The target was a BON domain-containing protein from Nitrospirillum amazonense.

Target sequence: MPRLPEVPLAFVVSAALRRHSLLSLQWLSVSGTGSEVTLRGRVDNWPLRTLAEHIAWAVPGVARVHNLVDVEP

Starting nanobody, numbered sequentially along its chain: QVQLVESGGGLVQAGGSLRLSCAVSGRTSGIAVAGWFRQAPGKEREFVATIIVAIGDPLYADSVKGRFTISRDTAKNMVFLQMNSLKIEDTALYYCAVFEWTGDVWVFPREEDYYWGQGTQVTVSS

Modelled complex:
Amino acid sequence: MPRLPEVPLAFVVSAALRRHSLLSLQWLSVSGTGSEVTLRGRVDNWPLRTLAEHIAWAVPGVARVHNLVDVEP
Amino acid sequence: QVQLVESGGGLVQAGGSLRLSCAVSGRTSGIAVAGWFRQAPGKEREFVATIIVAIGDPLYADSVKGRFTISRDTAKNMVFLQMNSLKIEDTALYYCAVFEWTGDVWVFPREEDYYWGQGTQVTVSS
């Protein structure tokens, strides 16, 4: 039985990221194909970069995270 | 290339309800995020609600949580804002805004990256 069109994981990861108020002033984007997601942008410090990656890994169905986020204090 | 037309504004008593509609037309590769913003006289435009269109995931400003509901109809390219329990403080020009999908999903799109409608006035009286 055909399912509804699959939604790229990038939207689900973006939804998860936007719930975290610590990220609200940061410039982050998500892209991806299949079970791989890529994070891009820039954040103020390394802990915020790590937080974004951990949130992405926690999304069900994510098998790989490519973290390309820059740290620019 | 993208046009937004808001409707549904008007004058309403405090405690009342209004439903805003936004029709999206023109050439687009798809809408990633749609939302509503508002601007009261003498104030800066502020976020009210956004929705990630593909998955229907809403996000609300604290000031409207529990009272406003954003939704969309992807088949008709429409976005809605149901506003209940309206307060005098909700008086503002309400703008529809959309962020086009370009392969990336920005977590917090910047104001300059949205397409904007002309706004619809909501006036809440005592």

All structures and outcomes here came from computational prediction, and none was measured in an assay.

## Mutant 1: positions 107 and 108

Val107Arg+Phe108Leu sharply worsened predicted binding relative to the incumbent, the best design so far and at this point the starting nanobody. In CDR3, Val107 had rested against target Leu17, Arg18 and Leu28 and hydrogen-bonded to Leu28 backbone to backbone. Phe108 had covered target Arg18, Leu23 and Ser24. The mutant could not be placed reliably on the target. A long cation near Arg18 and the loss of a broad ring were both plausible causes.

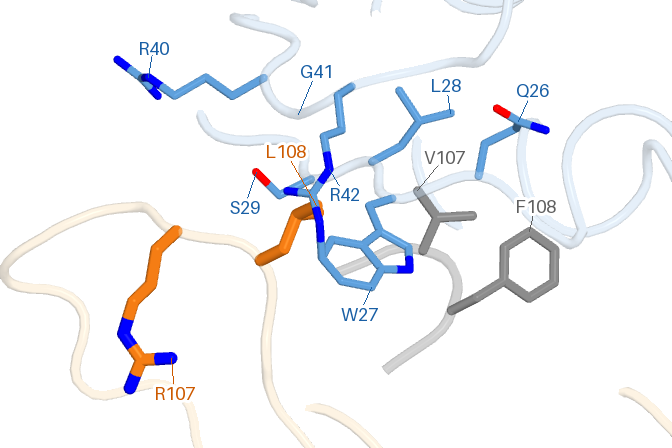
Val107Arg+Phe108Leu is overlaid on the incumbent's pose near target Trp27, Leu28 and Ser29, with old side chains gray, new ones orange and target residues blue. Each close-up shows one of several predicted models, with close polar atoms joined by dashes; the text follows the consensus of the predictions, so the two can differ.

## Mutant 2: positions 57 and 103

The model suggested that Asp57Glu+Gly103Thr left affinity far lower than before. Asp57, in CDR2, had formed salt bridges with Arg18 and Arg19 on the target helix, along with a backbone hydrogen bond to Arg18 and contact with Ala15. Gly103, in CDR3, had only grazed target Val30 and Ser31. No dependable complex emerged. Glutamate kept the charge but may have held it too far out, or threonine may have restricted a loop that needed glycine's flexibility.

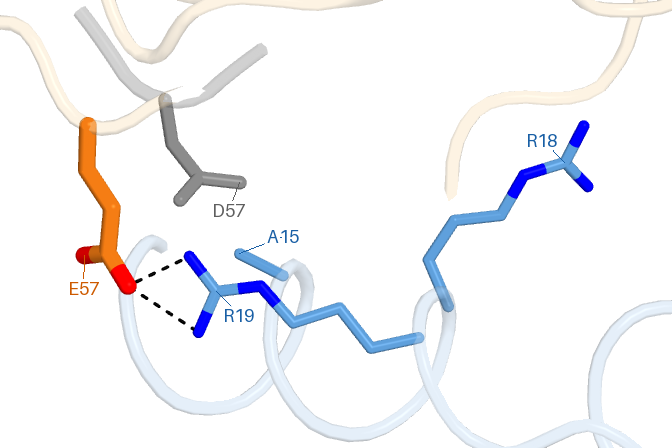
Asp57Glu is shown with target Ala15, Arg18 and Arg19.

## Mutant 3: position 59

Variant Leu59Arg behaved in the prediction as a severely compromised binder. Leu59, in CDR2, had lain against target Arg18 and Arg19, whose hydrocarbon stems offer a nonpolar surface despite their charged tips. With arginine there, the model found no convincing arrangement. Repulsion between neighboring positive charges was a reasonable explanation.

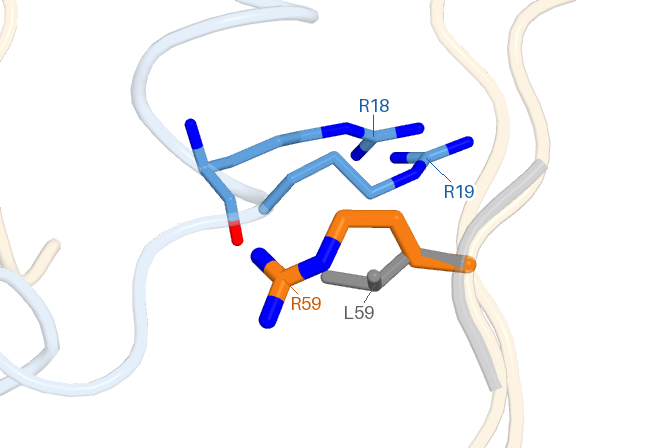
Leu59Arg is overlaid on the incumbent's pose beside target Arg18 and Arg19.

## Mutant 4: position 52

With Ile52Val, the binder was expected to bind much less avidly. Ile52, in CDR2, had nestled among Phe11, Ser14, Ala15 and Arg18, which line one face of the target helix. Valine is shorter by only one carbon, yet the pose became uncertain. Since the side chain stayed branched and hydrophobic, the result suggested that this site needed isoleucine's full reach.

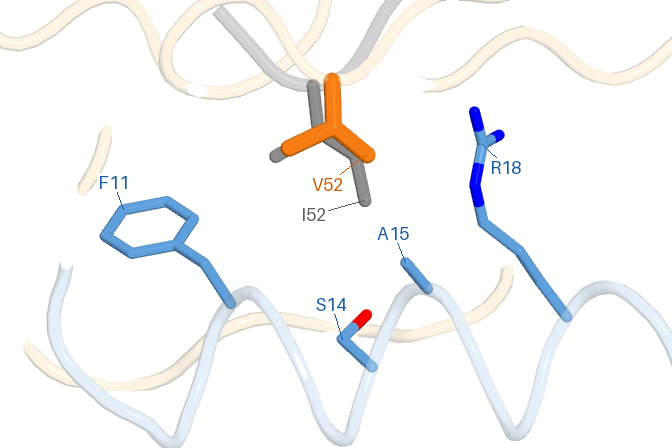
Ile52Val is shown among target Phe11, Ser14, Ala15 and Arg18.

## Mutant 5: positions 107 and 108

Val107Leu+Phe108Pro made the binder engage the target far worse in the model. Val107 had fitted between the target's helix and its strand at Leu28, with Phe108 alongside on target Arg18, Leu23 and Ser24. The mutant had no trustworthy docking position. Leucine may have been the wrong shape, while proline removed the aromatic ring and constrained the backbone beside a hydrogen-bonded residue. Their effects could not be separated.

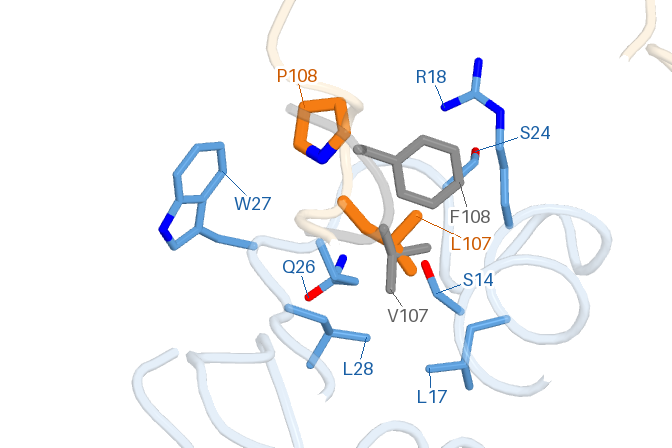
Val107Leu+Phe108Pro is shown with target Leu17, Arg18, Ser24 and Leu28.

## Mutant 6: position 107

Val107Glu was likely a major setback for binding. This time the valine alone was changed, and the model again failed to settle on a complex. Although target Arg18 was close, the site also included Leu17 and Leu28, so a carboxylate probably faced costly burial. A compact, nonpolar residue that favors strand geometry appeared best suited here, consistent with the arginine and leucine mutants.

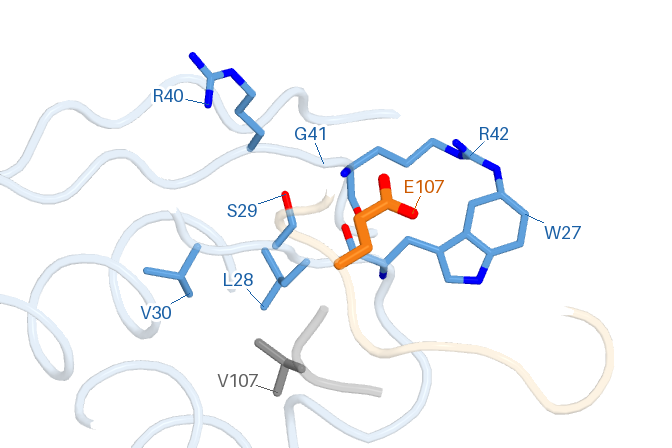
Val107Glu is overlaid on the incumbent's pose near target Trp27, Leu28, Ser29 and Val30.

## Mutant 7: position 105

Next came Val105Leu, and predicted binding improved. Val105, in CDR3, had contacted target Ala10, Phe11 and Ser14 while its backbone hydrogen-bonded to that of target Val30. Leucine retained the bond and the contacts with Phe11 and Ser14, but lost the one with Ala10. With no new partner, the contacts did not explain the gain, though the longer side chain may have fitted Phe11 more snugly. This mutant became the incumbent.

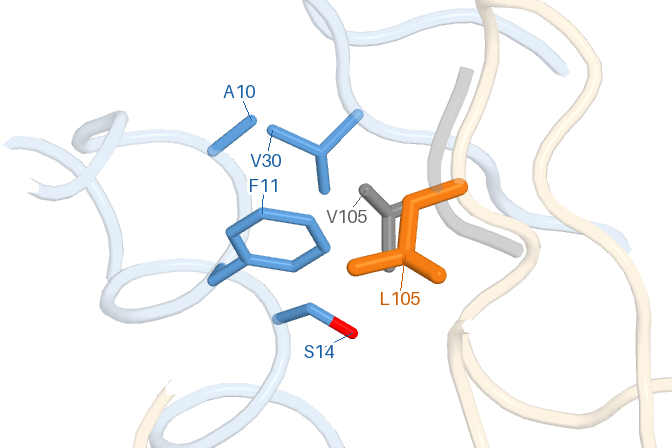
Val105Leu is shown with target Ala10, Phe11, Ser14 and Val30.

## Mutant 8: positions 51 and 59

According to the model, Ile51Pro+Leu59Pro left affinity far below the incumbent's. Both positions lay in CDR2, where Ile51 had only brushed target Arg18 and Leu59 had leaned on Arg18 and Arg19. No credible binding mode remained. Proline lacks a backbone amide hydrogen and restricts chain geometry, so either mutation could have distorted the segment that presented the binder's Ile52 and Asp57.

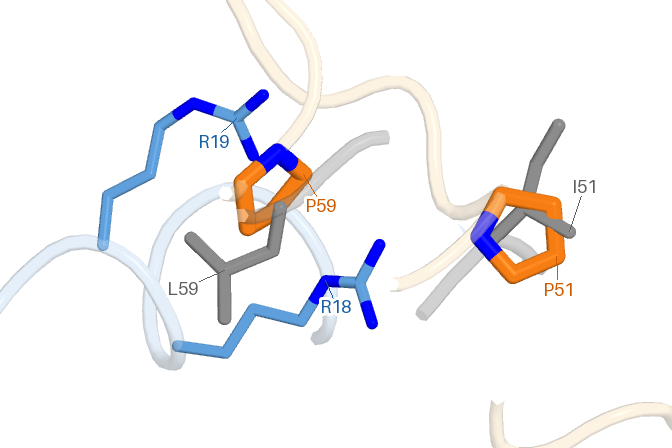
Ile51Pro+Leu59Pro is overlaid on the incumbent's pose beside target Arg18 and Arg19.

## Mutant 9: positions 104 and 105

Variant Asp104Asn+Leu105Phe was modelled as a weaker binder. In the incumbent, Asp104 of CDR3 had touched target Ser29, hydrogen-bonded to Ser31 and formed a salt bridge with Arg40. Neutral asparagine merely skimmed these residues. Phe105 preserved leucine's contacts with target Phe11 and Ser14 and its backbone bond to Val30. The lost polar interactions were the visible difference, but a poorer fit of the ring could not be excluded.

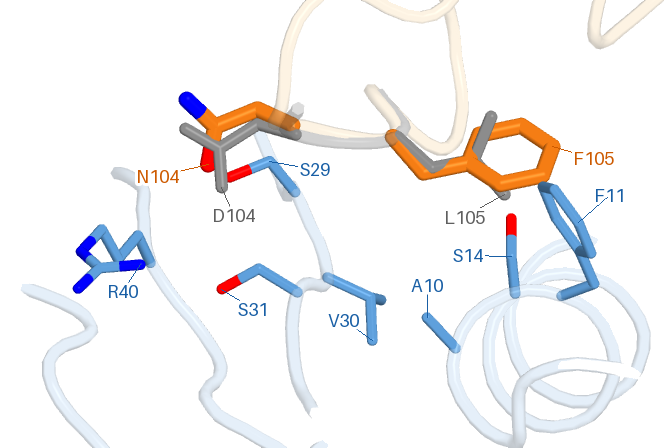
Asp104Asn+Leu105Phe is shown with target Phe11, Ser14, Ser29, Val30, Ser31 and Arg40.

## Mutant 10: positions 33 and 106

With Val33Ile+Trp106Leu, the binder was predicted to bind more avidly. Position 33, in CDR1, made only glancing contact with target Arg18 before and after. In CDR3, Trp106 had spread across Trp27, Leu28 and Ser29 of the target strand, whereas leucine rested on Trp27 alone. This smaller footprint did not account for the improvement. Leucine may have sat more easily beside the strand, or isoleucine may have supported the binding loops better. Both mutations passed into the new incumbent.

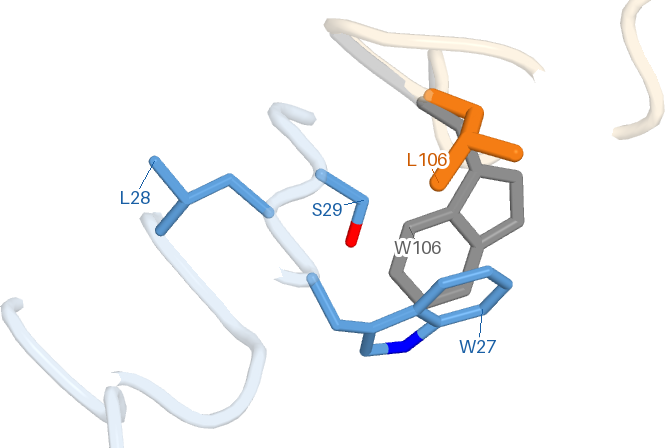
Trp106Leu is shown against target Trp27, Leu28 and Ser29.

## Mutant 11: positions 57 and 105

Asp57Val+Leu105Tyr made computed binding much worse. Asp57 had paired with target Arg18 and Arg19, and Leu105 had sat against target Phe11 and Ser14. The resulting complex was too uncertain to yield new contacts. Valine could not form salt bridges, and tyrosine brought a bulky ring and a hydroxyl to a spot that had suited leucine. Either change might have been enough.

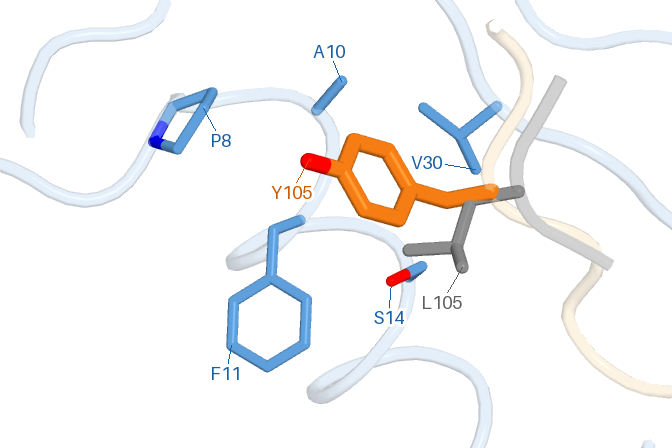
Leu105Tyr is shown with target Ala10, Phe11, Ser14 and Val30.

## Mutant 12: positions 106 and 108

Leu106Tyr+Phe108Asp was likely a serious step backward for affinity. The binder adopted a different pose, in which Tyr106 lay against target Arg18 instead of leucine's partner, Trp27. Asp108 made no consistent contact, whereas phenylalanine had covered target Arg18, Leu23 and Ser24. An acid thus gained no evident benefit from the nearby arginine. Losing the ring may have released CDR3, although tyrosine could also have driven the rearrangement.

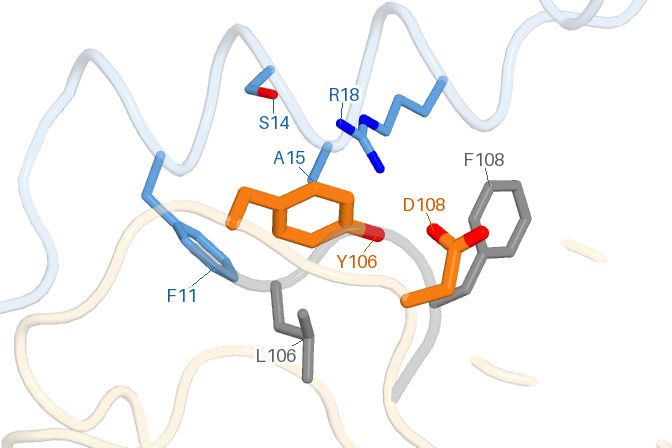
Leu106Tyr+Phe108Asp is shown near target Phe11, Ser14, Ala15 and Arg18, with the incumbent overlaid on the mutant's pose.

## Mutant 13: positions 55 and 99

For Ile55Leu+Phe99Asp, the computed consequence was improved binding. Ile55, in CDR2, had contacted target Val7 and Phe11, and leucine kept these while also reaching Val12. Position 99, in CDR3, had no persistent target contact as either residue. Leucine's different branching plausibly covered the hydrophobic start of the helix better, but an indirect contribution from aspartate, through loop shape or overall charge, remained possible. The incumbent took on both mutations.

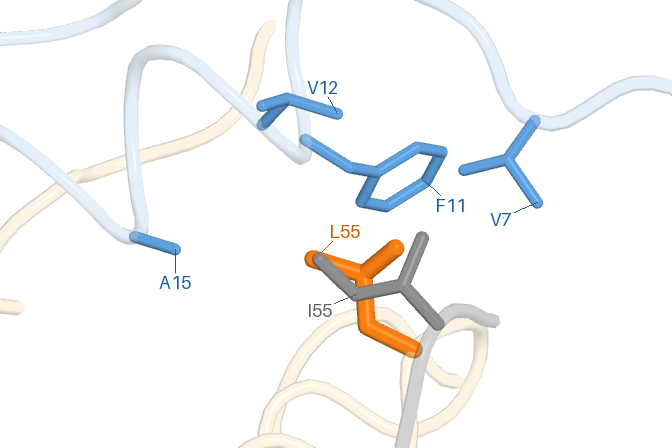
Ile55Leu is shown with target Val7, Phe11, Val12 and Ala15.

## Mutant 14: position 57

The prediction indicated that Asp57Ser left affinity greatly reduced. In the incumbent, Asp57 still made its salt bridges to target Arg18 and Arg19 and its backbone hydrogen bond to Arg18. With serine, which is polar but neutral, the model could no longer position the binder with confidence. This isolated mutation pointed to a need for the negative charge, and the earlier glutamate mutant hinted, less cleanly, that length mattered too.

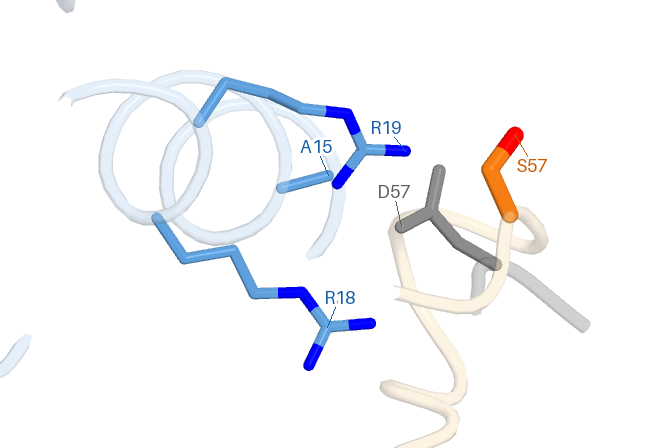
Asp57Ser is overlaid on the incumbent's pose beside target Ala15, Arg18 and Arg19.

## Mutant 15: position 59

Variant Leu59Trp behaved computationally as a much poorer binder. By this stage Leu59 rested on target Arg18 alone. Tryptophan contacted Arg19 instead, and the binder's Ile52 lost its contact with target Ser14. Aromatic rings can stack favorably on arginine, but this one seemed to disturb the seating of CDR2. Together with the arginine and proline mutants, it argued for a medium-sized, uncharged side chain on an unconstrained backbone.

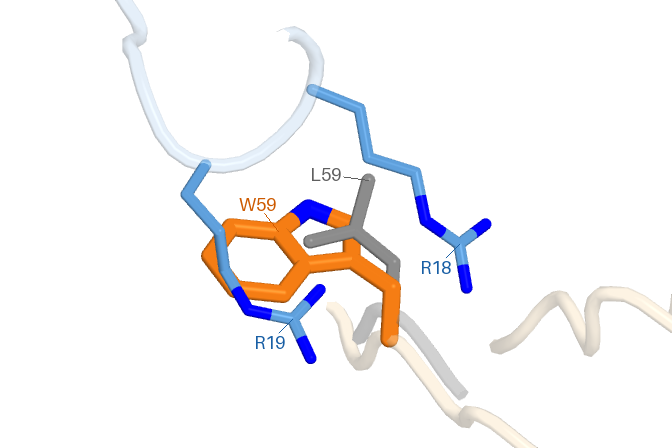
Leu59Trp is shown with target Arg18 and Arg19.

## Mutant 16: positions 104 and 108

With Asp104Tyr+Phe108Val, the binder was expected to hold the target far less avidly. Asp104 was only loosely associated with target Ser29, Val30, Ser31 and Arg40 in this incumbent, and tyrosine just grazed Phe11. Val108 scarcely reached target Arg18 and gave up phenylalanine's contacts with Leu23 and Ser24. The pose shifted, and the binder's Ile52 came away from target Ser14. Removing the well-seated ring at 108 seemed the likelier cause, though it was not tested alone.

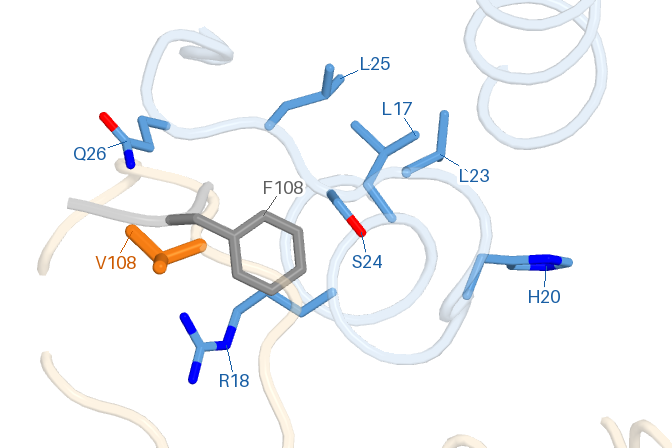
Phe108Val is shown with target Leu17, Arg18, Leu23 and Ser24.

## Mutant 17: position 110

Arg110Tyr made the modelled binding markedly worse. Arg110, in CDR3, had lain against target Trp27, and the tyrosine mutant gave no reliable complex. Arginine can favor an indole ring through a cation–π interaction, which tyrosine cannot reproduce. That loss, or a change in the loop's own conformation, may have been responsible.

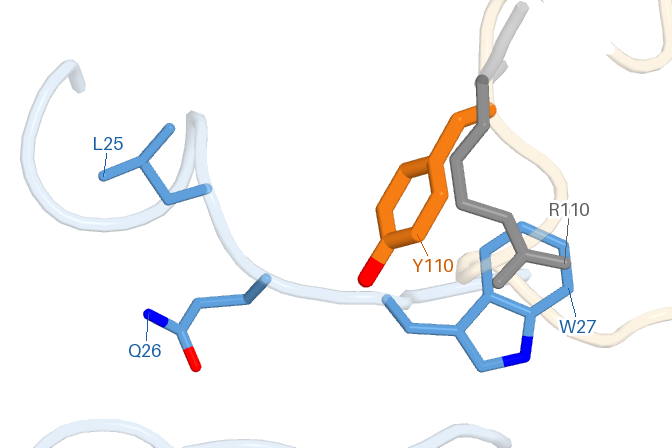
Arg110Tyr is overlaid on the incumbent's pose near target Leu25, Gln26 and Trp27.

## The final design

The best design overall was mutant 13, which carried Val33Ile+Ile55Leu+Phe99Asp+Val105Leu+Trp106Leu. It had a confidently modelled interface and was predicted to bind far better than the starting nanobody.

Final sequence: QVQLVESGGGLVQAGGSLRLSCAVSGRTSGIAIAGWFRQAPGKEREFVATIIVALGDPLYADSVKGRFTISRDTAKNMVFLQMNSLKIEDTALYYCAVDEWTGDLLVFPREEDYYWGQGTQVTVSS

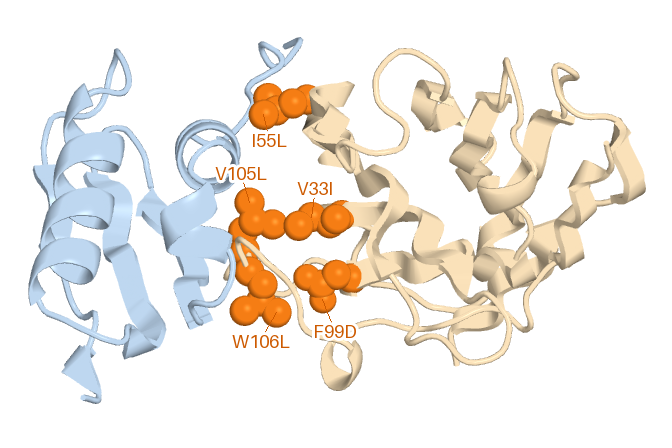
The whole final complex is shown with the target pale blue, the binder pale orange and the side chains that differ from the start as orange spheres.

The predictions favored a binder that gripped the target's helix with CDR2 and paired CDR3 with the adjacent strand. Target Phe11 gathered a hydrophobic cluster of the binder's Ile52, Ala54, Leu55, Trp101 and Leu105. Position 52 needed isoleucine's length, and leucine was preferred to valine at 105. Target Arg18 and Arg19 called for a short acid at 57 and a medium aliphatic residue at 59, supported by hydrogen bonds from Thr50 and the backbone of Pro58.

Along the strand, the favored arrangement kept backbone bonds from the binder's Leu105 and Val107 to target Val30 and Leu28, with a small nonpolar side chain at 107. Arg110 and Leu106 covered target Trp27, and Phe108 covered Arg18, Leu23 and Ser24. The evidence for leucine at 55 and 106, and for keeping the ring at 108, came only from paired mutations.

The predictions argued against shortening Ile52, neutralizing Asp57, placing a charge at 107, putting a cation or a large ring at 59, and exchanging Arg110 for tyrosine. Less directly, they discouraged prolines in the binding segments and aromatics at 105. Every predicted gain included a modest change to leucine and left the central salt bridges and backbone pairing intact.